Computed changes in a designed minibinder against an ArsR family transcriptional regulator

The surface covered by this binder is mostly greasy, with charges around and between its nonpolar patches. It belongs to an ArsR family transcriptional regulator from Haloterrigena, a member of a family of DNA-binding repressors, many of which respond to metals. The binder is a small helical protein that lies across target helices and a loop near the end of the target chain shown. Every structure described here, and every gain, loss or lack of change, is a computational estimate; nothing was measured.

Target sequence: MKAIRNRLFDALSSGQRRRILFTLLEREDLVNIDSPPDGVEDRHGAAVDRRHVHLPKLVDYGFIEWDRQANAVTRGSQFAEIEPMLRVVADNRELLPVTLE
Starting binder sequence: SVKRLIEAILREAGEKNLVNLFDPDAVYEYVKRRAREILGGGEGEEELERELREFRRKYRKVIRQLERFMEEVEEEENN

This is the structural model for those sequences.
Amino acid sequence: MKAIRNRLFDALSSGQRRRILFTLLEREDLVNIDSPPDGVEDRHGAAVDRRHVHLPKLVDYGFIEWDRQANAVTRGSQFAEIEPMLRVVADNRELLPVTLE
Amino acid sequence: SVKRLIEAILREAGEKNLVNLFDPDAVYEYVKRRAREILGGGEGEEELERELREFRRKYRKVIRQLERFMEEVEEEENN
Repeated sequence: MKAIRNRLFDALSSGQRRRILFTLLEREDLVNIDSPPDGVEDRHGAAVDRRHVHLPKLVDYGFIEWDRQANAVTRGSQFAEIEPMLRVVADNRELLPVTLE
Repeated sequence: SVKRLIEAILREAGEKNLVNLFDPDAVYEYVKRRAREILGGGEGEEELERELREFRRKYRKVIRQLERFMEEVEEEENN
């Protein structure tokens, strides 16, 4: 099965997962991931979805590592494999409108 | 302009997850339908058709580039 192609496109189908992956293109880690983004209320379950749906999916795909104790996310073992594709998407935002929040 | 309209429609579709952005045919059909709804027909139809065709070509090219990268990674994993 073309697992990495399907995993990447599924990962990129959610705005929260896109935000995580594209931020990791510029930074080696994300900390304080339980806090909502500035100016966003957490009442809509965004942090719950991030912890219970989005982060586990990205870990399962191998794109991130999630240290729950440190409340931090880093690049996973498969991140280098998808990095060129993430850069193509980032370079073509006018044609591939990826919402980075 | 028609180019700006197409870009705005595509931005909205991505922000609201209205179409699979990695299916270029679905994207093209969605953008075409929305653009015609907004313009209402009549003036600008020739420009719209031209711009939609160019949009389709460019969008398919980017998606094909992504697919080629994915194919190369998969081939290396199988070797």

Two nonpolar areas of the target matter most for following the steps. One is formed by L95, L96 and P97, where a helix runs out into a loop, with V98 and T99 just beyond. The other is helical and includes I4, F9, L12, M85, V88 and V89. Charged residues R5, R18, E81 and E94 lie among them. In the starting model, the binder's first helix placed L10 against L95 and P97, and the following loop placed L21 on P97 and F22 on F9 and L12. The binder's third helix covered much of the rest: Y59 and V62 lay toward L96, L66 and F69 sat on M85 and V88, M70 and V73 reached I4, and E67 formed a salt bridge with R5. Each step below was compared with the running best, which at the outset was this starting design.

Step 1 combined L21P, in the loop after the first helix, with E71S, on the third helix. The modelled interface improved by a large margin, so both mutations were carried forward. L21 had rested on P97; P21 kept that contact and added V98. At the other site, E71 had touched nothing steadily, and S71 made only a glancing contact with R5. Nearby, V19 and Y59 now also met P97, while M70 exchanged I4 for F9. A compact, nonpolar proline plausibly suits this greasy loop, but the pair alone could not show which mutation mattered.

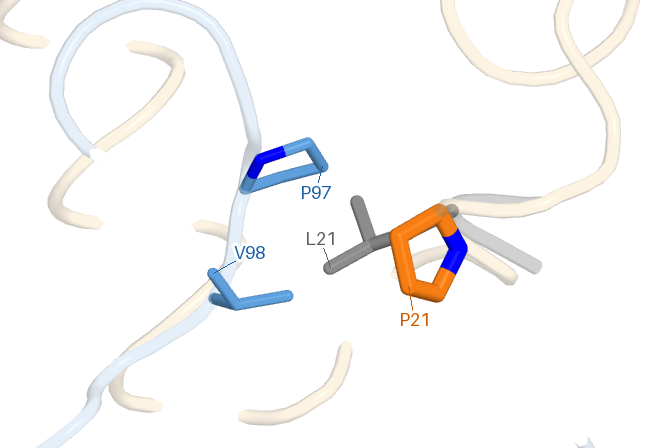
Close-up of L21P beside target residues P97 and V98, with the old side chain in gray, the new one in orange and the target in blue. In every panel, a dashed line is a polar contact in that particular model; only those that persist from model to model count as bonds in the text.

Step 2 paired L10N on the first helix with P21R in the loop. The result was a large predicted loss, and the running best stayed as it was. L10 had been packed against L95 and P97, and P21 against P97 and V98. Neither replacement settled into a position the model could support. Both mutations put polar or charged groups where nonpolar ones had faced a nonpolar surface, which probably hurt, though their separate shares cannot be told apart.

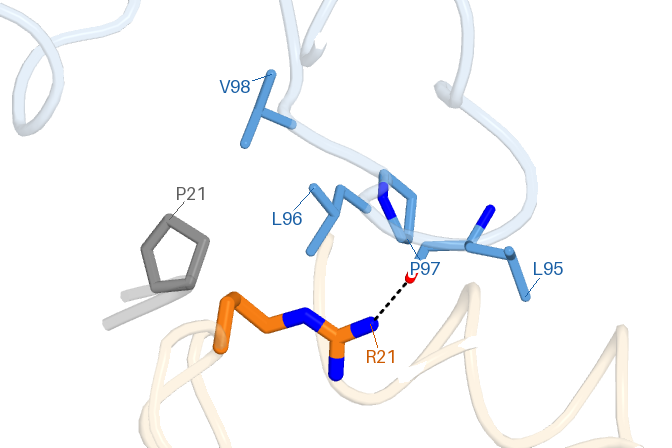
Close-up of P21R, with target residues L95, L96, P97 and V98.

Step 3 was P21L on its own, restoring the original leucine while leaving S71 in place. The design underperformed the running best in silico by a wide margin and was dropped. L21 still lay on P97 but no longer on V98, and V19 and Y59 lost P97 while F55 lost L95. M70 regained I4, which did not make up the difference. Because only this residue changed, the step tied much of the earlier advantage to P21 itself. Leucine is also nonpolar, so greasiness alone was not enough; proline's smaller, more rigid side chain may fit the loop better.

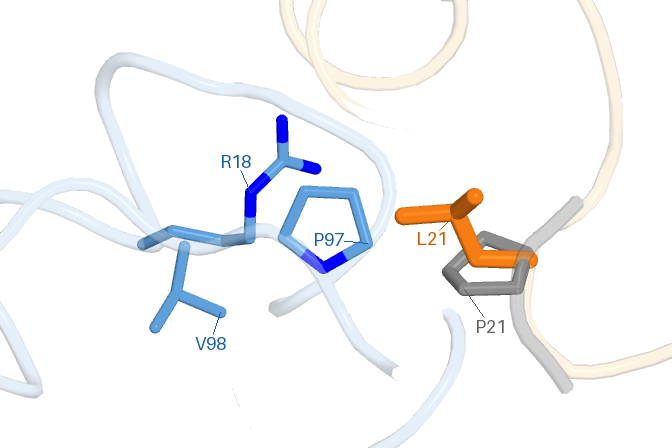
Close-up of P21L, with target residues R18, P97 and V98.

Step 4 brought together R4E on the first helix and F69L on the third. This version outperformed the running best in silico, a plain gain, and both mutations were kept. Residue 4 had no steady contact with the target as either arginine or glutamate. F69 had packed on P84, M85 and V88; the smaller L69 held P84 and M85 but let go of V88. Elsewhere L10 added L96 to its contacts, whereas Y59 gave up L95 and P97. The contacts do not say which mutation helped, or how.

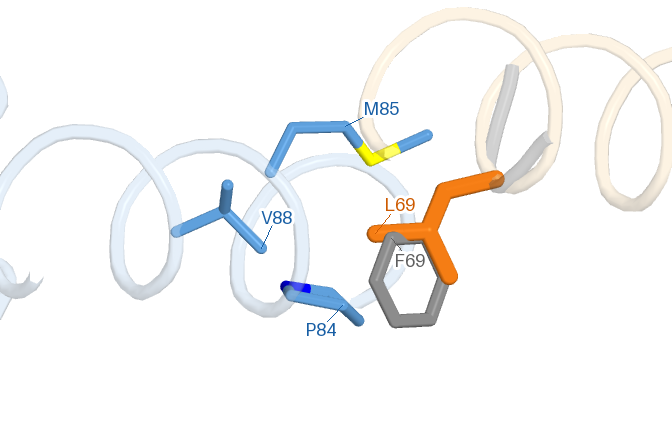
Close-up of F69L, with target residues P84, M85 and V88.

Step 5 tested V73M, toward the far end of the third helix. The modelled interface deteriorated, and V73 was retained. The valine had touched I4, E81 and M85; M73 stayed on I4 and M85 but lost E81, and the neighboring E74 came away from I4. Methionine is as nonpolar as this spot would seem to allow, so the likelier problem was its longer, more flexible chain in a place that a compact valine already filled.

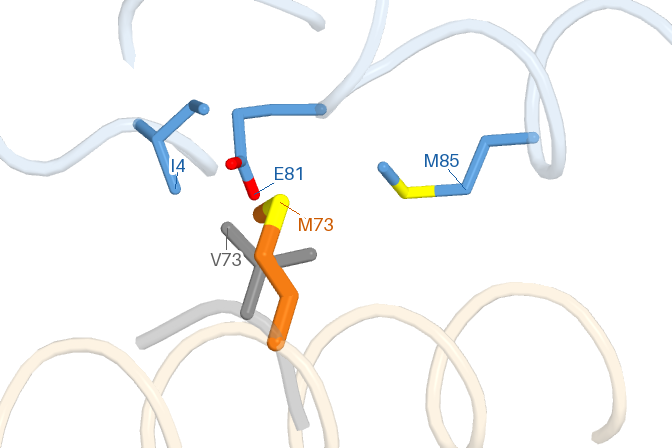
Close-up of V73M, with target residues I4, E81 and M85.

Step 6 was L10E, a single mutation in the middle of the first helix. A large predicted loss followed, and L10 remained. The leucine had spanned L95, L96 and P97, but E10 kept only L95. Losses spread beyond the site: the backbone hydrogen bond from E15 to T99 disappeared, and V19 and V27 both came off P97. Y59 regained L95 and P97 without rescuing the design. A charged side chain facing this nonpolar patch is a reasonable explanation, since charge is costly to bury against grease.

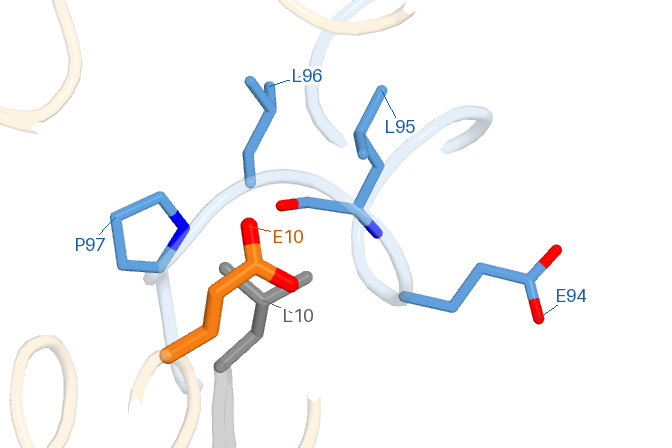
Close-up of L10E, with target residues E94, L95, L96 and P97.

Step 7 joined L10I to E74R, near the end of the third helix. The pair fell plainly short of the running best and was not adopted. I10 preserved every contact that L10 had made, with L95, L96 and P97. The visible change was at the other site, where E74 had rested on I4 and formed a salt bridge with R5, while R74 held neither. Swapping a negative charge for a positive one opposite the target's arginine probably contributed, but a cost from the branched isoleucine cannot be excluded.

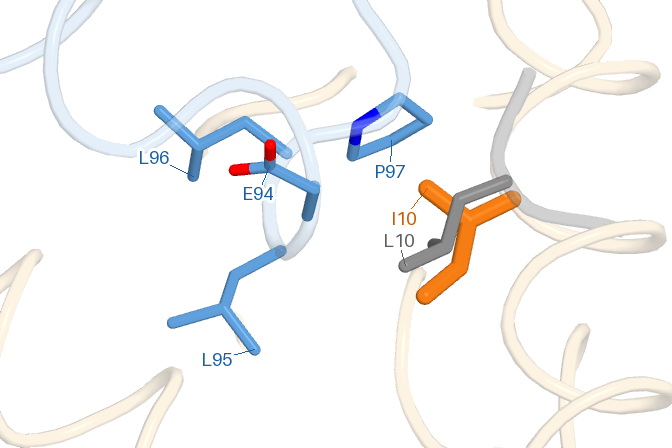
Close-up of L10I, with target residues E94, L95, L96 and P97.

Step 8 changed E7Q on the first helix and L18E in the loop after it. The modelled interface was essentially unchanged, so the running best stood. E7 had only grazed the target's E94; Q7 packed against it and its side chain formed a hydrogen bond to the E94 backbone. Residue 18 had no steady partner before or after. Y59 picked up L95 and P97, while L10 and V62 both lost L96. Removing a negative charge near E94 looks sensible, but any benefit was not visible in the overall result, perhaps because contacts were lost elsewhere.

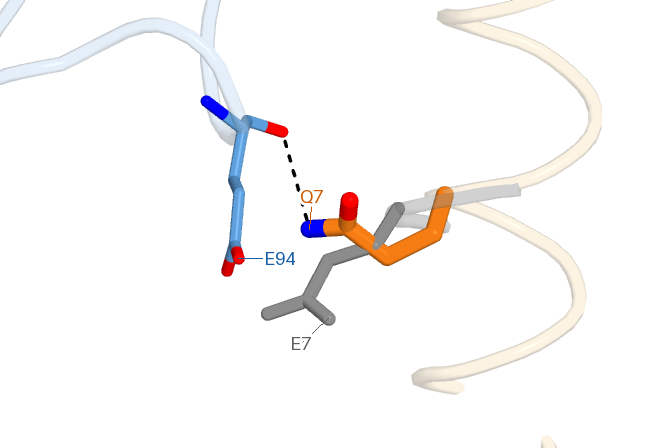
Close-up of E7Q, with target residue E94.

Step 9 was K58F, on the third helix beside L95. It underperformed the running best by a wide margin, and K58 stayed. The lysine had packed along L95, which its long carbon chain allows, whereas F58 barely met that residue. L10 lost L96 and F55 lost L95, and E7 now sat close to the like-charged E94. Y59 gained L95 and P97, again without a better result. The aromatic ring evidently did not replace the lysine's contact, and the flexible lysine may simply be easier to accommodate here.

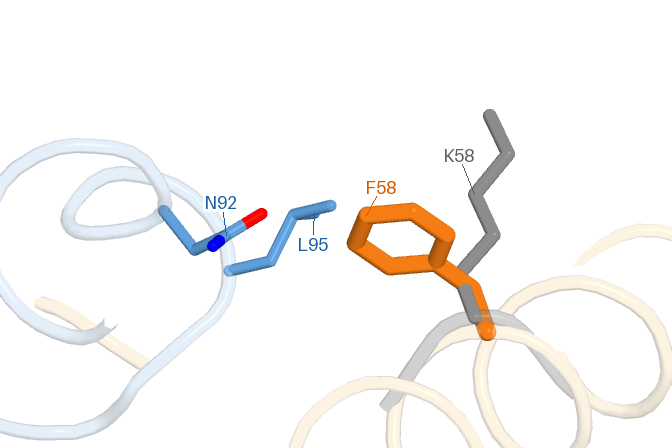
Close-up of K58F, with target residues N92 and L95.

Step 10 took L69W at the site where phenylalanine had earlier given way to leucine. The predicted loss was large, and L69 was kept. W69 lay on the same P84 and M85 as the leucine, and Y59 even added L95 and P97. The listed contacts therefore do not explain the drop. Tryptophan's bulk is a possible cause, which would agree with the step that replaced F69 by the smaller leucine, although that change came with another mutation.

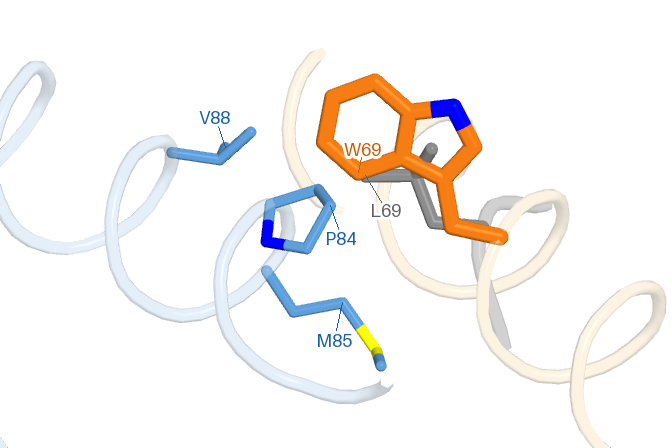
Close-up of L69W, with target residues P84, M85 and V88.

Step 11 shortened an acidic side chain with E74D. There was no meaningful change in the prediction, and E74 was left in the running best. E74 had touched I4 and formed a salt bridge with R5. D74 gave up the salt bridge, packed on A3 and I4, and used its side chain for a hydrogen bond to the I4 backbone. Meanwhile the binder's E67 took up a salt bridge with R5. Both residues carry a negative charge, and the swap of one polar interaction for others may account for the even result.

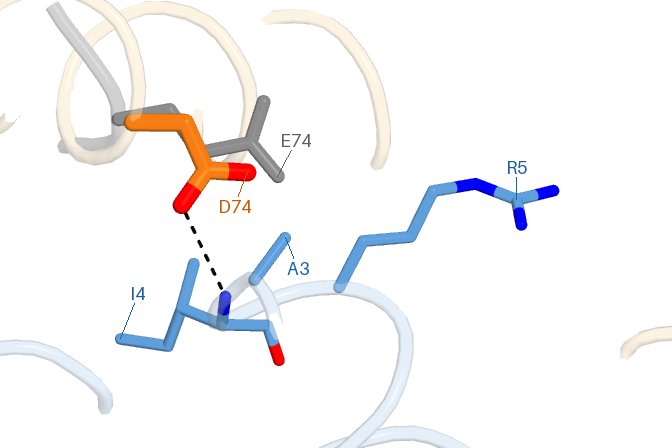
Close-up of E74D, with target residues A3, I4 and R5.

Step 12 was V27L, on the second helix where it meets P97. The modelled interface deteriorated sharply, so the valine was retained. L27 still packed on P97, but V19 lost that same proline and L10 lost L96. Leucine is no less nonpolar than valine, so the difference probably lies in size: the larger side chain may have disturbed its neighbors around P97.

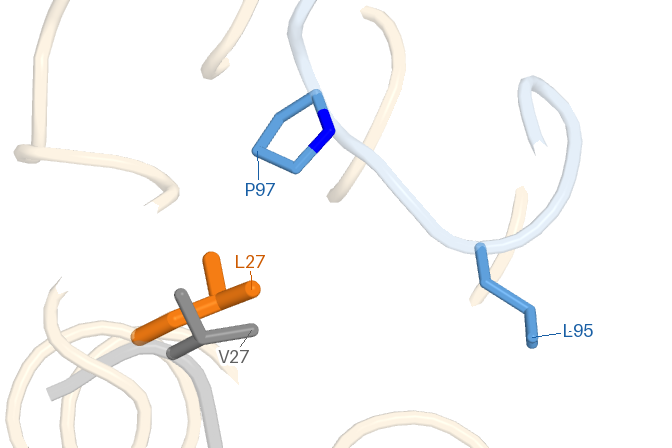
Close-up of V27L, with target residues L95 and P97.

Step 13 combined G44N, in the loop before the third helix, with S71R on that helix. The outcome was level with the running best, which was left unchanged. Residue 44 did not engage the target as glycine or asparagine. S71 had formed a hydrogen bond with R5, and R71 lost it, as might be expected when two positive charges face each other. E67 formed a salt bridge with R5 as E74 released its own, which may have balanced the account.

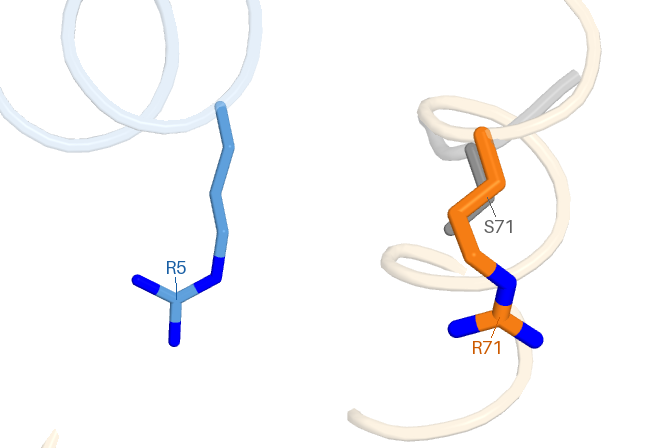
Close-up of S71R, with target residue R5.

Step 14 altered neighboring contact sites on the third helix, with M70Q and V73I together. The predicted loss was large, and neither mutation was carried forward. M70 had covered R5, L8, F9 and M85; Q70 touched only R5, though it gained a hydrogen bond there. V73 had met I4, E81 and M85, but I73 kept only E81. E74 also left I4, L10 left L96, and the backbone hydrogen bond from G14 to R18 was lost. Replacing a greasy methionine with polar glutamine probably weakened the hold on L8, F9 and M85, but the share due to V73I remains unknown.

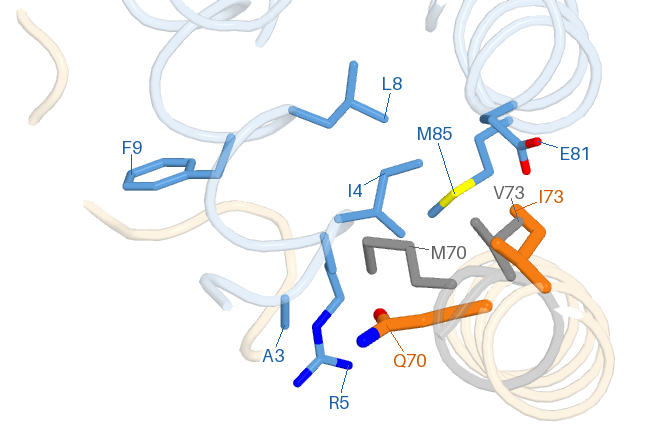
Close-up of M70Q and V73I, with target residues A3, I4, R5, L8, F9, E81 and M85.

Step 15 was Q65V, in the middle of the third helix. The prediction barely moved, and Q65 remained. Both the glutamine and the valine packed on V88, and no other contact was seen to change. A nonpolar valine against a target valine might have been expected to help, but here it seems that the glutamine's carbon chain served about as well.

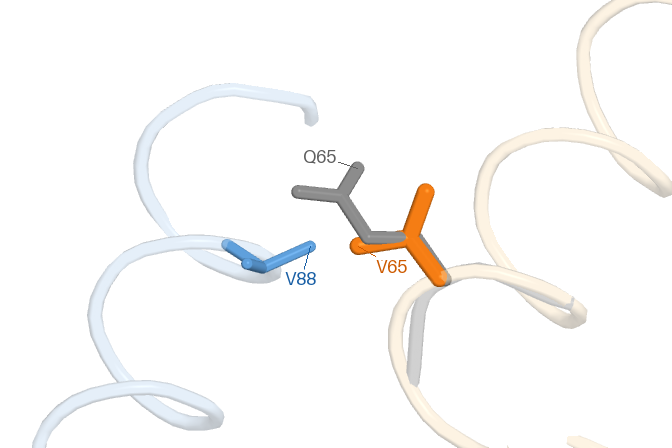
Close-up of Q65V, with target residue V88.

Step 16 paired E15F, near the end of the first helix, with Q65N on the third. The design underperformed the running best in silico, a plain loss, and was set aside. E15 had packed on T99 and made a hydrogen bond to it through its backbone; F15 abandoned T99 for E101. N65 only grazed V88, where Q65 had packed. G14 lost its backbone hydrogen bond to R18, V27 lost P97 and L10 lost L96. The shorter asparagine reaching V88 less well is a simple inference, but the two mutations cannot be weighed separately.

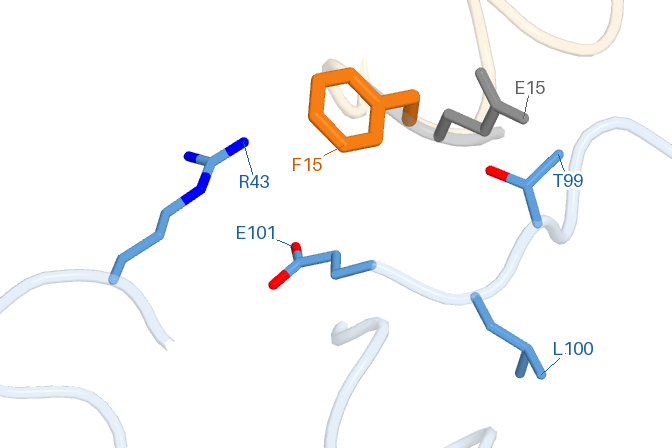
Close-up of E15F, with target residues R43, T99, L100 and E101.

Step 17 changed adjacent residues on the third helix, L66Q and E67A. The modelled interface deteriorated greatly, and both original residues stayed. L66 had been packed among M85, V88 and V89, while Q66 held only V88. E67 had brushed R5, and A67 had no steady contact. On the opposite side, G14 and E15 lost their backbone hydrogen bonds to R18 and T99, while N17 moved onto F9 and S13 and N20 bonded to the target's N6. Such widespread rearrangement would fit the loss of a nonpolar anchor at L66, though the effect of E67A was not isolated.

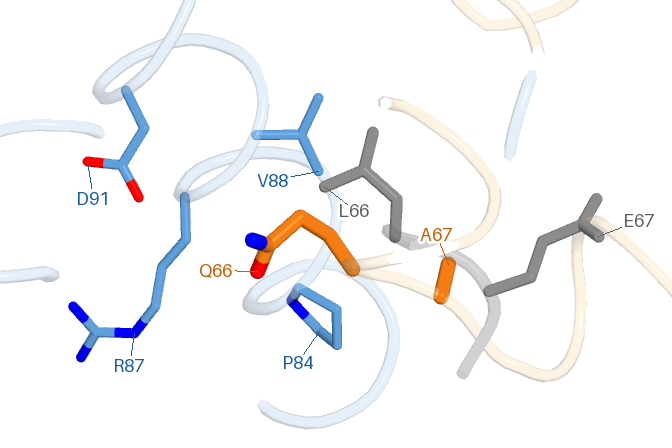
Close-up of L66Q and E67A, with the old binder laid onto the new pose and target residues P84, R87, V88 and D91 drawn.

Step 18 joined R11T on the first helix to K58Y on the third. The result was another large predicted loss, and the running best was untouched. Residue 11 merely brushed T99 in either form. Y58 kept L95 and gained a hydrogen bond to N92, so its own contacts looked sound. The visible costs were elsewhere: L10 lost L96, V27 lost P97, and E7 came close to the like-charged E94. An aromatic residue at 58 had fared badly before, so the ring may again be the difficulty, but R11T could have contributed.

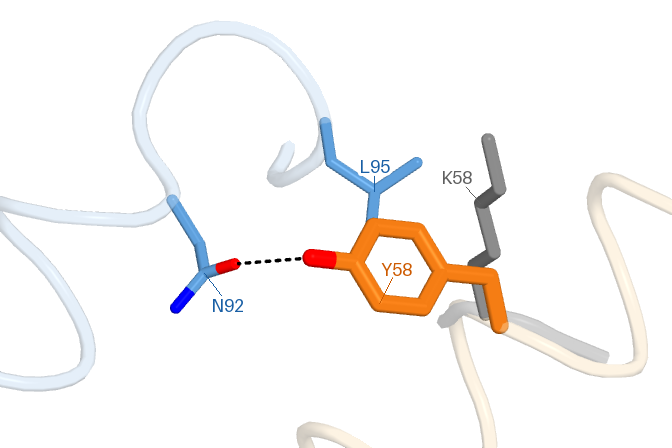
Close-up of K58Y, with target residues N92 and L95.

Step 19 was N17D, in the loop after the first helix. It outperformed the running best, a plain predicted gain, and D17 was adopted. N17 had only skimmed S13, G15 and R18. D17 packed on S14, formed a hydrogen bond from its side chain to the G15 backbone and made a salt bridge with R18. P21 also gained S13. In exchange, E15 lost its backbone hydrogen bond to T99 and E74 lost its salt bridge with R5. Placing a negative charge beside the positively charged R18 is the most direct explanation for the gain.

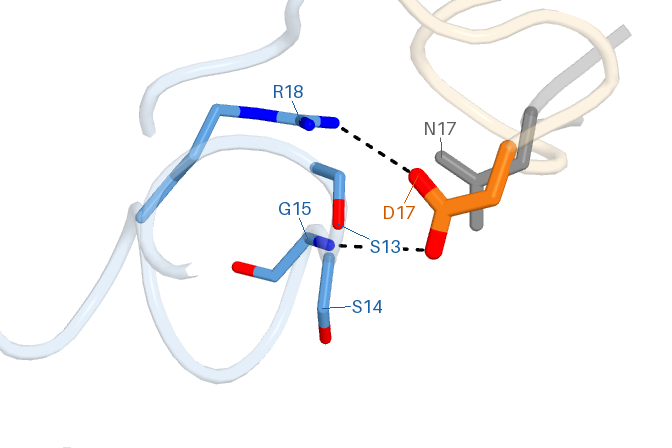
Close-up of N17D, with target residues S13, S14, G15 and R18.

The best design overall was the one reached with N17D. It carried L21P, E71S, R4E, F69L and N17D, and was predicted to be far better than the starting design, with a well-defined modelled interface.

Final binder sequence: SVKELIEAILREAGEKDLVNPFDPDAVYEYVKRRAREILGGGEGEEELERELREFRRKYRKVIRQLERLMSEVEEEENN

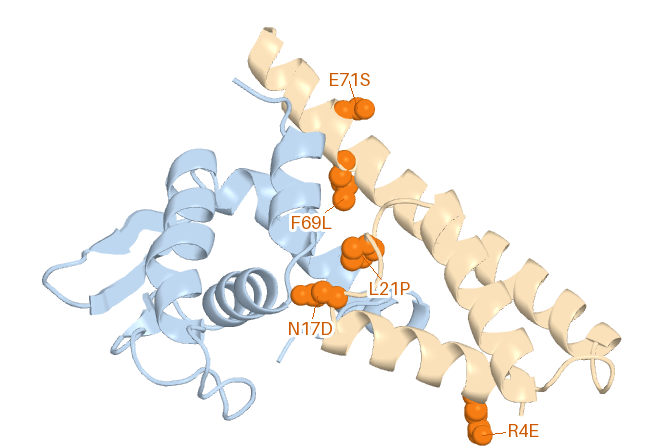
The whole final complex, with the target in pale blue, the binder in pale orange and the side chains that differ from the start as orange spheres.

Taken together, the predictions favored a binder that covers the target's nonpolar patches with closely fitted, nonpolar side chains and places charge only where the target offers an opposite one. Around L95, L96 and P97, leucine was favored at binder position 10: glutamate alone was much worse, and asparagine and isoleucine also lost, though each came with another mutation. Position 27 favored valine over the larger leucine. Position 21 favored proline over leucine in a direct comparison, while arginine fared badly alongside L10N. Position 58 favored lysine, whose chain could lie on L95; phenylalanine was clearly worse, and tyrosine was worse in company with R11T.

Along the helical patch, positions 66 and 70 appeared to need nonpolar side chains, leucine and methionine, to cover M85 and its neighbors. The evidence there is less clean, because each glutamine was tested with a second mutation. Position 73 favored compact valine over methionine, and isoleucine offered no sign of improvement. Position 69 favored leucine over tryptophan, with phenylalanine probably less suitable too. Position 65 was more tolerant, accepting glutamine or valine against V88.

For charge, the clearest preference was aspartate at position 17, facing R18. Near R5, an acidic residue at position 74 seemed suitable, and glutamate and aspartate performed alike; arginine there was part of a losing pair. The exact partner of R5 seemed less important, since salt bridges to it shifted among designs without a consistent effect. F22, F55 and V62 also touched the nonpolar surface in the final model, but they were never varied, so their preferences remain untested. The main things to avoid, on these predictions, were polar or charged groups against the L95 to P97 patch, oversized side chains where a compact one already fits, and judging a mutation by its local contacts alone: several losing designs kept or even gained contacts.